# Reading an acyl carrier protein's surface, one change at a time

The surface this binder covers is an oily patch with a charged rim. Leucines, phenylalanines, methionines and valines make up its middle, and acidic side chains sit around much of its edge. It belongs to an acyl carrier protein from Flavobacteriaceae, one of the small proteins that carry growing fatty-acid chains between enzymes.

Target sequence: MDYIKKTIKDFFYEFIEDIELGDEEDYFESGIVNSLFAMQLVLFIEKTFKLQLTGEDLDIKKMNTINAVVELVNKKLEKVGQE

Starting binder, a 94-residue minibinder: SRAEASPLKNLRNMSLEDFRELLRITARMLREAKKRGGDGSGDVIAILTAALASRSANNGEIAGYLAKIIEEIDKTDDDEALDEAISEIVSKLQ

Backbone model:
């Protein structure tokens, strides 16, 4: 498993016990997590990956699956490495 | 039934530094929601209010801090100015 994906999944499983969450499963529609969790997720991402999420990054409707979050983190890390 | 995560309990237990960062992120999310026509801003306001309430001793302080954050969002699109306002509020939450 990719390091970024594993790290993000480990964070999710601190909040959801014994529930398998698919990488493409919309976790807001399933009711597994809520908007306060999303804000804690953003905090976690910023601290863990040393990133700043701004503007369009903060649209929680676009952070609705594990793969979507992983893609966001990869994109931000690529920009940091080039700048 | 499955236990839902209990983010409010985590709000009271997190470090003051982490709490400040959560408020910063929440305030920025509110600003972005207002820019997009306000869709979802009510949910963010409720979360911001709950976070302030978790660390504040009285309701008057909560309302004042919320008003200050909203005022800063309306004044500027500058992240540093908003972050400074958040830091000032957190310094008063002892």
């Amino acid at each position: 498993m990719d390091y970024i994906k594993k790290t993000i999944k480990d964070f999710f499983y601190e909040f959801i016990e014994d529930i398998e969450l698919g990488d493409e499963e919309d976790y807001f529609e399933s009711g597994i997590v809520n908007s306060l969790f999303a804000m804690q997720l953003v905090l976690f991402i910023e601290k863990t990956f040393k990133l700043q999420l701004t503007g369009e990054d903060l649209d929680i409707k676009k952070m609705n699956t594990i793969n979507a979050v992983v893609e966001l983190v990869n994109k931000k890390l690529e920009k940091v490495g080039q700048e | 039934s499955r236990a839902e995560a209990s983010p409010l309990k985590n709000l009271r237990n997190m470090s003051l530094e982490d709490f400040r960062e959560l408020l910063r992120i929440t305030a920025r999310m509110l600003r972005e929601a207002k820019k997009r026509g306000g869709d979802g801003s009510g949910d963010v306001i409720a979360i911001l209010t709950a976070a302030l309430a978790s660390r504040s001793a009285n309701n008057g302080e909560i309302a004042g801090y919320l008003a200050k954050i909203i005022e800063e969002i309306d004044k500027t699109d500058d992240d540093e100015a908003l972050d400074e306002a958040i830091s000032e509020i957190v310094s008063k939450l002892q």

On the target, Phe15, Leu36, Phe37, Met39, Val42 and Leu43 are helix residues of the oily middle, while Leu51, Leu58 and Met63 lie in loops. Glu14, Glu17, Glu46 and Asp59 supply negative charge, and Lys47 is a positive exception among them. Both the structures and the outcomes below were computed from models of the interface; nothing was measured at the bench.

## Step 1: P7L

The first change replaced Pro7, in the binder's first helix, with leucine. The starting design had no placement on the target that could be trusted, so Pro7 had no contacts worth describing.

In comparison to the starting design, the binder carrying P7L showed a predicted gain in affinity, and it became the current lead. Leu7 nestled against the target's Phe15, Leu36, Phe37 and Gln40, and its backbone hydrogen-bonded to Gln40. A likely reason is that leucine offers an oily side chain to an oily patch, and a backbone NH that proline lacks.

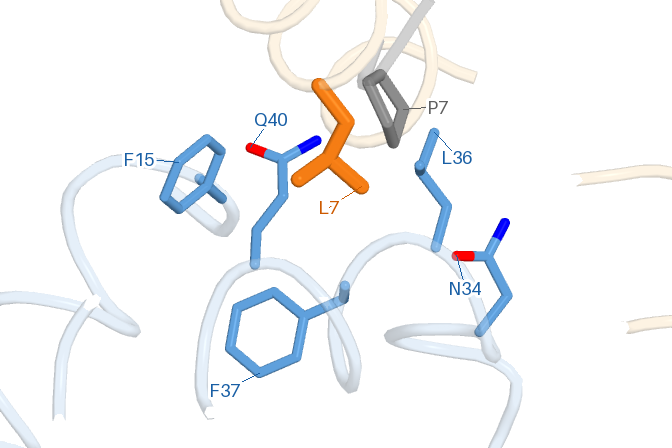
Close-up of P7L, with the old side chain in gray, the new one in orange, and the target's Phe15, Asn34, Leu36, Phe37 and Gln40 in blue. Only one of the repeated predictions is pictured each time, with dashes for its possible hydrogen bonds; the text follows the consensus of the predictions, so the two can differ.

## Step 2: D18Q

Asp18, in the binder's second helix, lay against the target's Lys47 and formed a salt bridge with it. This change made it glutamine.

With D18Q in place, the binder was predicted to fall far short of the current lead, which stayed as it was. The model no longer gave a trustworthy placement, so there are no new contacts to read. Glutamine is polar but uncharged, so the loss of the ionic pairing with Lys47 probably mattered.

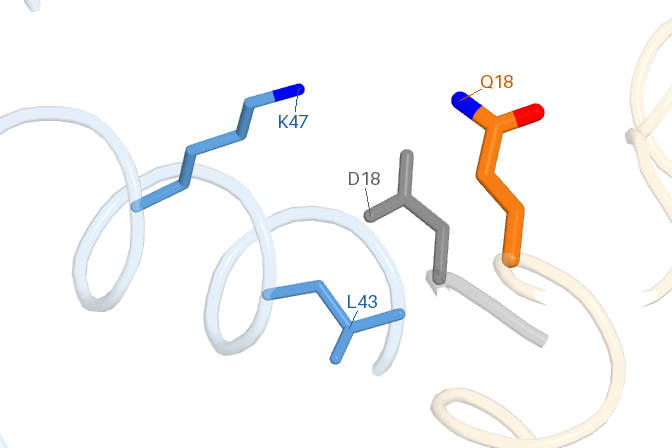
Close-up of D18Q beside the target's Leu43 and Lys47.

## Step 3: L8A and D18Q

Next, D18Q was tried again together with L8A. In the lead, Leu8 of the first helix packed against the target's Leu36, and Asp18 still held Lys47.

Relative to the current lead, the pair probably binds worse, according to the prediction, and it was dropped. Again no reliable placement emerged. Losing the charge at 18 is a plausible cause here too. The drop was smaller than with D18Q alone, which the contacts don't explain.

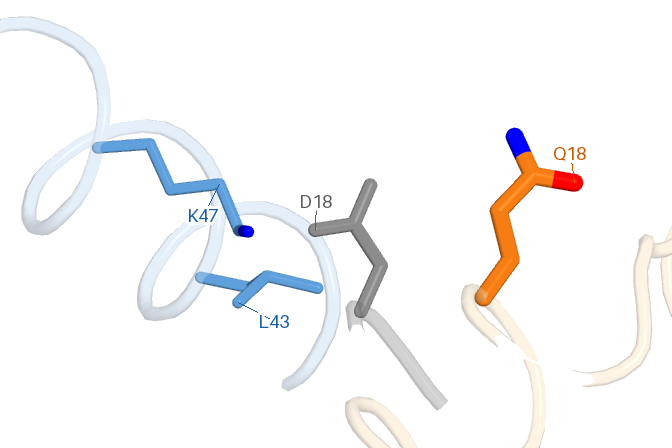
Close-up of D18Q, from the variant that also carries L8A, with the target's Leu43 and Lys47.

## Step 4: N10A and T26I

Asn10, in the first helix, hydrogen-bonded to the target's Gln40. Thr26, in the second, packed against Met39. They became alanine and isoleucine.

If I had to sum up the predicted effect of N10A with T26I in a word, it'd be "worse", and the lead was kept. The new model had no dependable placement. Alanine cannot make a side-chain hydrogen bond to Gln40, which may have contributed, but the two changes were not separated.

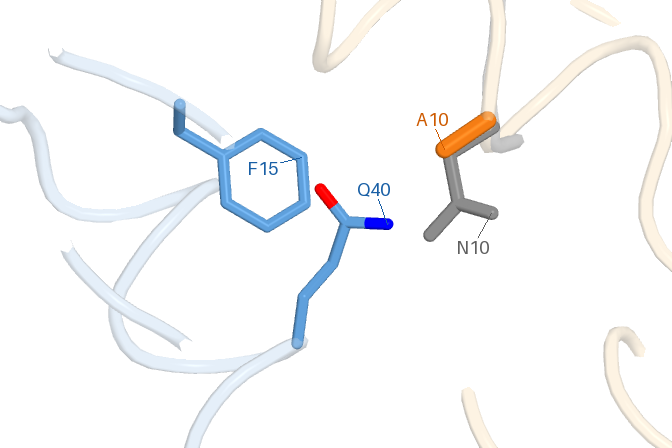
Close-up of N10A with the target's Phe15 and Gln40.

## Step 5: R2N and R36A

Two arginines were changed at once. Arg2, near the start of the first helix, only grazed the target's Glu17 and Asp18; Arg36, at the far end of the second, only grazed Asp59.

Once R2N and R36A are considered, predicted binding stays about level with the current lead, which was not replaced. Neither Asn2 nor Ala36 kept a lasting contact. Since the arginines had so little hold to begin with, there was probably little to lose.

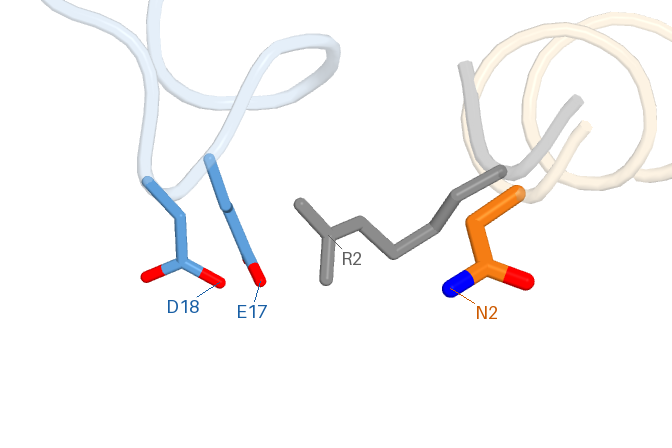
Close-up of R2N with the target's Glu17 and Asp18.

## Step 6: E32D

Glu32, in the second helix, packed against the target's Gly55. Aspartate keeps the charge on a shorter side chain.

In comparison to the current lead, the binder carrying E32D showed a predicted loss of affinity, and it was set aside. Asp32 made only a glancing contact with Gly55, and elsewhere the binder's Glu21 lost its packing on Leu43. The shorter reach is the likeliest reason.

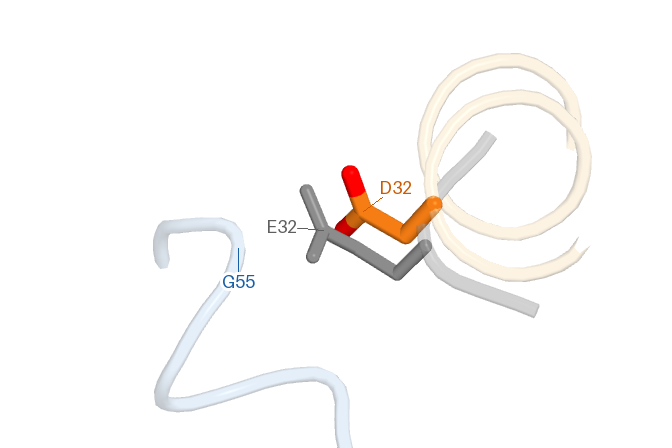
Close-up of E32D with the target's Gly55.

## Step 7: A3V

Ala3, early in the first helix, made only slight contact with the target's Phe15. Valine is larger and equally nonpolar.

With A3V in place, the binder was predicted to outperform the current lead, and it took over that role. Val3 packed against both Phe15 and Ile16. The extra oily surface probably suits these two nonpolar neighbors.

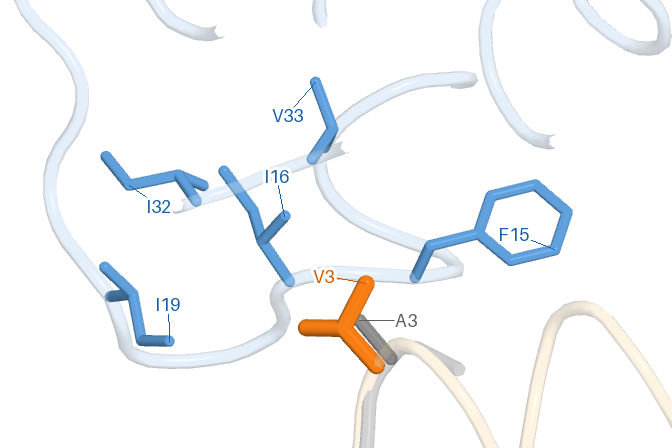
Close-up of A3V with the target's Phe15, Ile16, Ile19, Ile32 and Val33.

## Step 8: R28L and I47N

Arg28, in the second helix, brushed the target's Gln52 and Leu58. Ile47, in the third, packed against Ser35, Leu36 and Met39. They became leucine and asparagine.

Relative to the current lead, the pair probably binds better, by prediction, and both changes were carried forward. Leu28 still only brushed Leu58. Asn47 hydrogen-bonded to Ser35, to its backbone as well as its side chain, and kept its packing on Ser35 and Met39. Nearby, Leu11 moved from Leu36 to Met39 and Gln40, and Val44 left Met39. A polar side chain facing a serine may be part of the reason, though the changes were not tested apart.

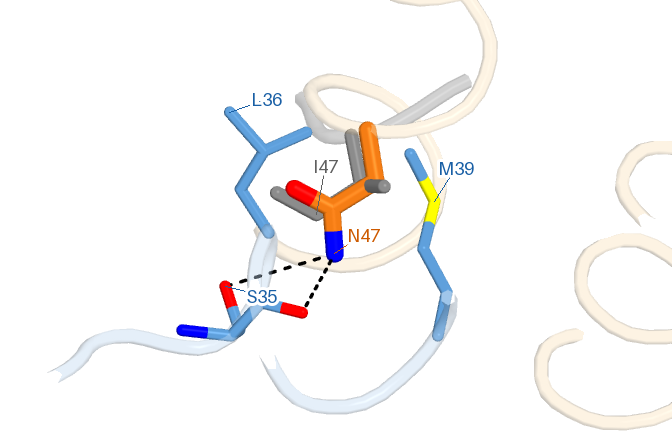
Close-up of I47N with the target's Ser35, Leu36 and Met39.

## Step 9: V3L and E21R

Val3 packed against the target's Phe15 and Ile16. Glu21, in the second helix, lay on Leu43 but close to Glu46, another negative charge. The changes made them leucine and arginine.

If I had to sum up V3L with E21R in a word, it'd be "better", again as a prediction, and both were kept in the new lead. Leu3 touched Phe15 and Val33. Arg21 stayed on Leu43, formed a salt bridge with Glu46 and hydrogen-bonded to the backbone of Leu51. Elsewhere, Leu8 lost Leu36 and Leu11 lost Met39. Turning a repulsion into an attraction probably helped, but V3L may have contributed too.

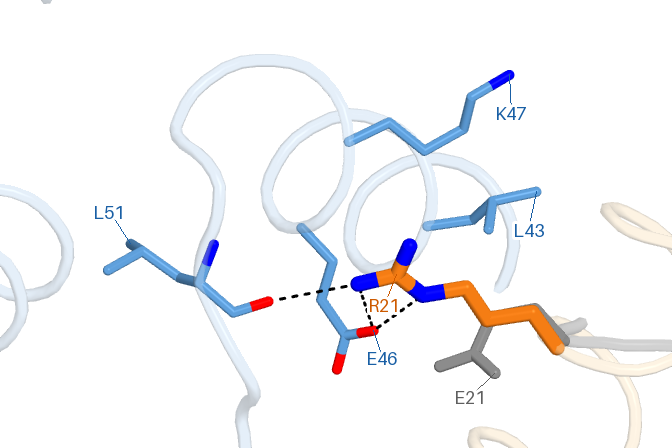
Close-up of E21R with the target's Leu43, Glu46, Lys47 and Leu51.

## Step 10: E4M

Glu4, in the first helix, had no lasting contact with the target. Here it became methionine, long and nonpolar.

Once E4M is considered, binding is expected to stay about level with the current lead, so the lead was unchanged. Met4 did pack against Leu36, a sensible oily pairing. Why that brought no predicted gain isn't clear from the contacts.

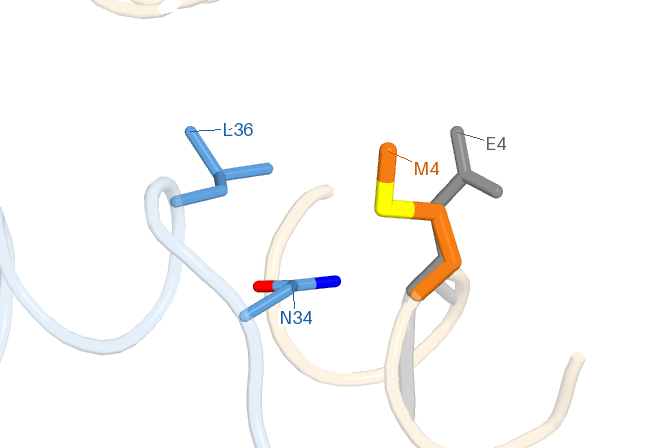
Close-up of E4M with the target's Asn34 and Leu36.

## Step 11: L7F and L11P

Leu7 packed against the target's Phe15, Leu36 and Phe37, with its backbone bonded to Gln40. Leu11, one turn further along the first helix, packed against Gln40. They became phenylalanine and proline.

In comparison to the current lead, the binder carrying L7F and L11P showed a large predicted loss of affinity, and it was rejected. The whole pose shifted. Phe7 now sat on Gln40 and Leu43, Pro11 had no stable contact, and Arg2's salt bridge with Glu17, Leu3's packing on Val33 and Asn10's bond to Gln40 all disappeared. Proline tends to disrupt helices, which may explain much of this, but L7F could share the blame.

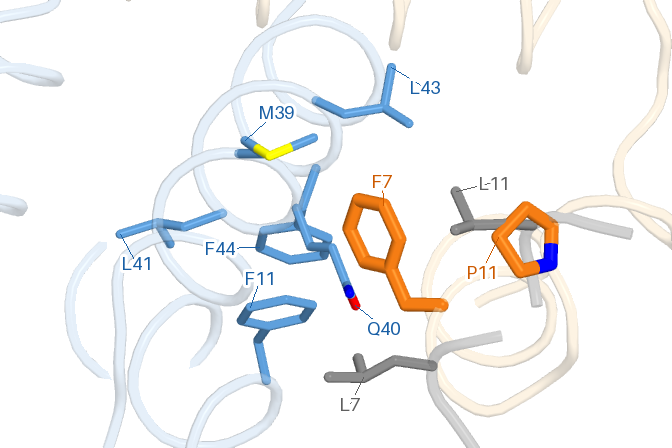
Close-up of L7F and L11P, the old binder laid onto the new pose, with the target's Phe11, Met39, Gln40, Leu41, Leu43 and Phe44.

## Step 12: L28K and D39S

Leu28 packed against the target's Leu58. Asp39, in the loop after the second helix, formed a salt bridge with Lys61. Lysine and serine took their places.

With L28K and D39S in place, the binder was predicted to match the current lead, more or less, and the lead stayed. Lys28 just touched Leu58, and Ser39 just touched Lys61. Both contacts weakened at little apparent cost, so neither seems to carry much weight.

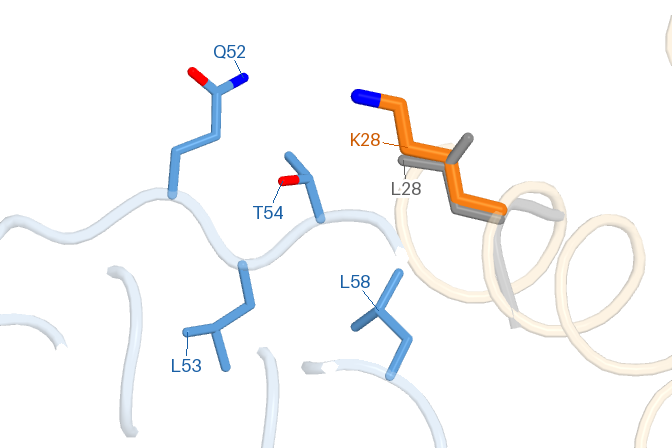
Close-up of L28K with the target's Gln52, Leu53, Thr54 and Leu58.

## Step 13: T26Y and D39Y

Thr26 packed against the target's Met39, and Asp39 again held Lys61. Both became tyrosine.

Relative to the current lead, this pair probably binds far worse, the model suggests, and it went no further. Tyr26 still packed against Met39, but Tyr39 found no stable partner. The binder's Leu11 and Leu22 came away from Gln40, and Met29 from Val42. Tyrosine's bulk at position 26 may have disturbed these neighbors, though D39Y was changed alongside it.

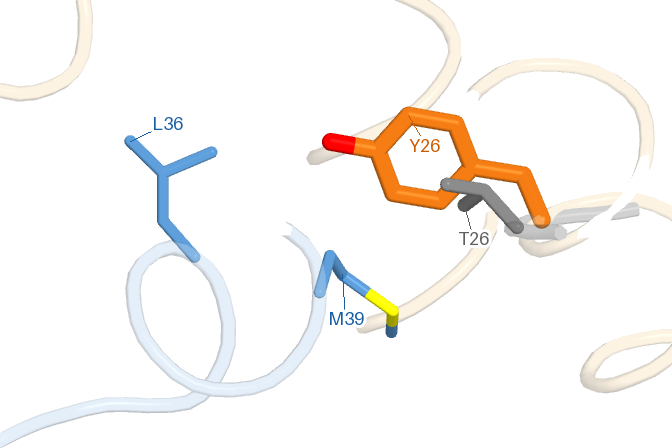
Close-up of T26Y with the target's Leu36 and Met39.

## Step 14: D43E

Asp43, in the third helix, barely reached the target's Ser35. Glutamate has the same charge and a longer side chain.

If I had to sum up D43E in a word, it'd be "neutral", as far as the prediction goes, and the lead stood. Glu43 packed against Ser35 and hydrogen-bonded to it, probably thanks to its extra length. The contacts don't show why this added nothing.

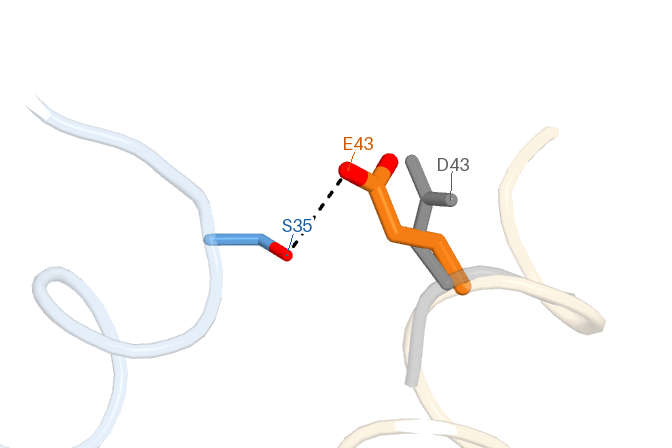
Close-up of D43E with the target's Ser35.

## Step 15: R21H and T26I

Arg21 had its salt bridge with the target's Glu46, its packing on Leu43 and its bond to the Leu51 backbone. Thr26 packed against Met39. They became histidine and isoleucine.

Once R21H and T26I are considered, predicted binding stays roughly level with the current lead, which was retained. His21 still packed against Leu43 and Glu46 and hydrogen-bonded to Glu46, while Ile26 stayed on Met39. Asn47 lost its bond to the Ser35 backbone, but Asp43 gained one to Ser35 and Val44 packed on Met39. Histidine can still offer a polar partner to Glu46, which may be why little changed.

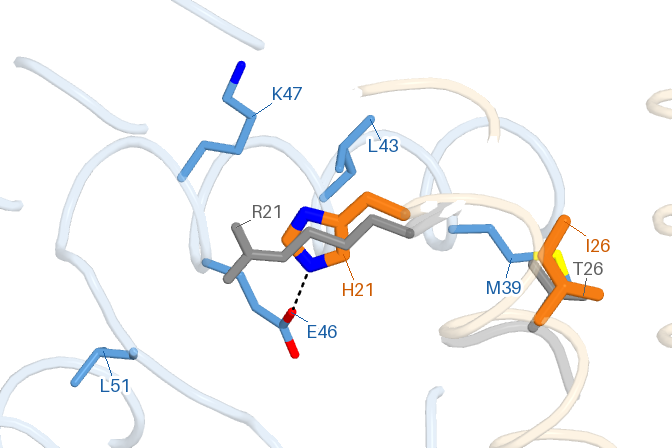
Close-up of R21H and T26I with the target's Met39, Leu43, Glu46, Lys47 and Leu51.

## Step 16: L7F and E32K

Leu7 had the same contacts as before: Phe15, Leu36, Phe37 and a backbone bond to Gln40. Glu32 packed against Gly55. The changes were to phenylalanine and lysine.

In comparison to the current lead, the binder carrying L7F and E32K showed a large predicted loss of affinity, and it was discarded. Phe7 packed against Leu36, Met39 and Gln40 without the backbone bond, and Asn10 lost its own bond to Gln40. Lys32 did hydrogen-bond to the Gly55 backbone, and Arg24 gained a salt bridge with Glu46. Phenylalanine is probably too bulky for leucine's place, though E32K clouds the verdict.

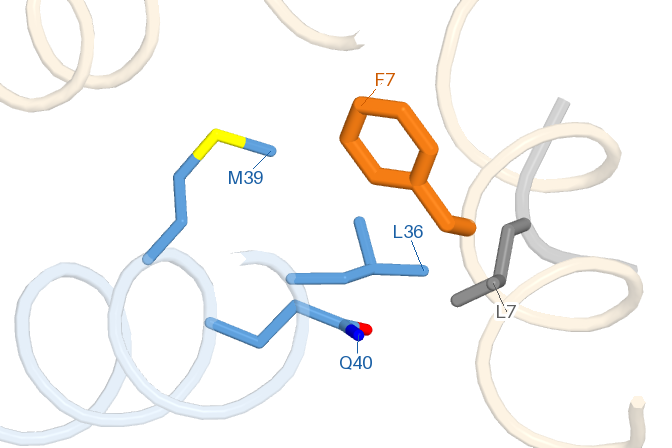
Close-up of L7F, the old binder laid onto the new pose, with the target's Leu36, Met39 and Gln40.

## Step 17: R2M and L28M

Arg2 formed a salt bridge with the target's Glu17, and Leu28 packed against Leu58. Both became methionine.

With R2M and L28M in place, the binder was predicted to match the current lead, near enough, and the lead was left alone. Met2 had no lasting contact, and Met28 only skimmed Leu58. The salt bridge at the helix's start was probably worth little overall.

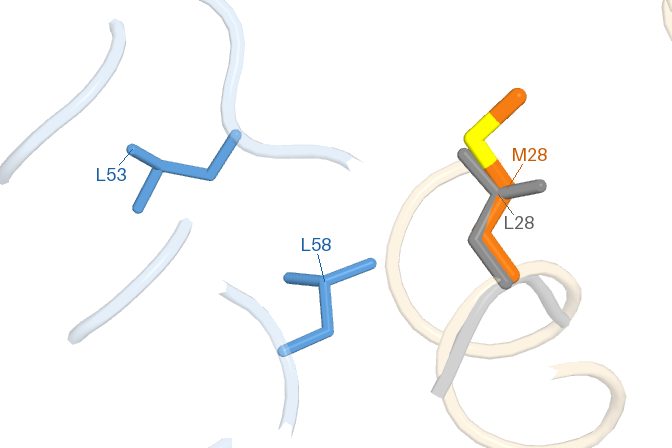
Close-up of L28M with the target's Leu53 and Leu58.

## Step 18: E4M, S6K, M29F and V44I

Four changes came together. Glu4 and Val44 had no lasting contact. Ser6, in the first helix, packed against the target's Phe15. Met29, in the second, packed against Met39, Val42, Leu58 and Ile60.

Relative to the current lead, the four together probably bind better, by prediction, and all were carried forward. Met4 packed on Leu36. Lys6 kept Phe15, formed a salt bridge with Glu17 and hydrogen-bonded to the Glu14 backbone. Phe29 kept all its partners and added Asp59 and Met63, while Ile44 still touched nothing lasting. Lysine's charge near acidic residues and phenylalanine's larger oily surface are the likely contributors, but no single change can be given the credit.

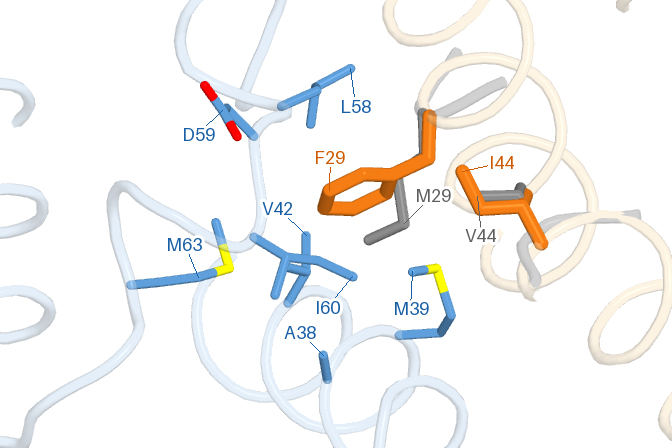
Close-up of M29F and V44I with the target's Ala38, Met39, Val42, Leu58, Asp59, Ile60 and Met63.

## The final design

The last lead is the overall best, predicted to bind far better than the starting design, with a confidently modelled interface.

Final binder: SRLMAKLLKNLRNMSLEDFRRLLRITALFLREAKKRGGDGSGDIIANLTAALASRSANNGEIAGYLAKIIEEIDKTDDDEALDEAISEIVSKLQ

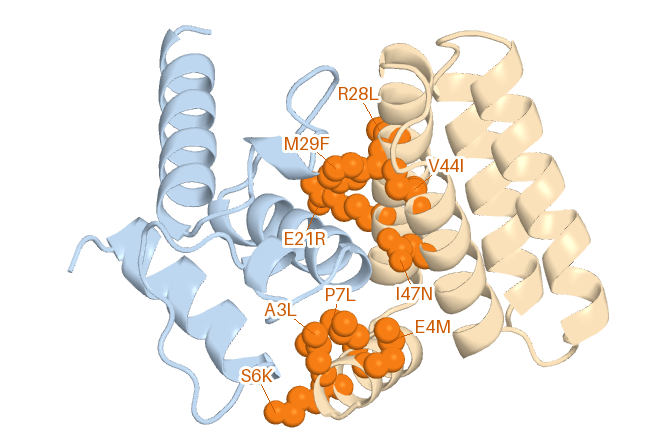
The whole final complex, with the target in pale blue, the binder in pale orange, and the side chains that differ from the start as orange spheres.

## What this target wants from a binder

The predictions favor a first helix that presents modest nonpolar side chains to the oily patch: leucine at 7, and valine or leucine at 3. Phenylalanine at 7 is best avoided, since both pairs containing it fell far behind. Lysine at 6 and asparagine at 10 look useful beside Glu17 and Gln40, though neither position was tested alone.

On the second helix, the clearest requirement is a negative charge at 18 to meet Lys47. Position 21 should offer Glu46 a polar or positive partner, such as arginine or histidine, rather than another acid. Position 29 appears to suit a large nonpolar side chain, and position 32 favors glutamate over the shorter aspartate. Tyrosine at 26 is a risk, as is proline at 11, although each was tried only with a partner. On the third helix, asparagine at 47 is a reasonable match for Ser35.

Positions 2, 28 and 43 look forgiving, so effort is probably better spent elsewhere. A new contact is no guarantee either: Met4 and Glu43 each gained one without any predicted benefit when changed alone.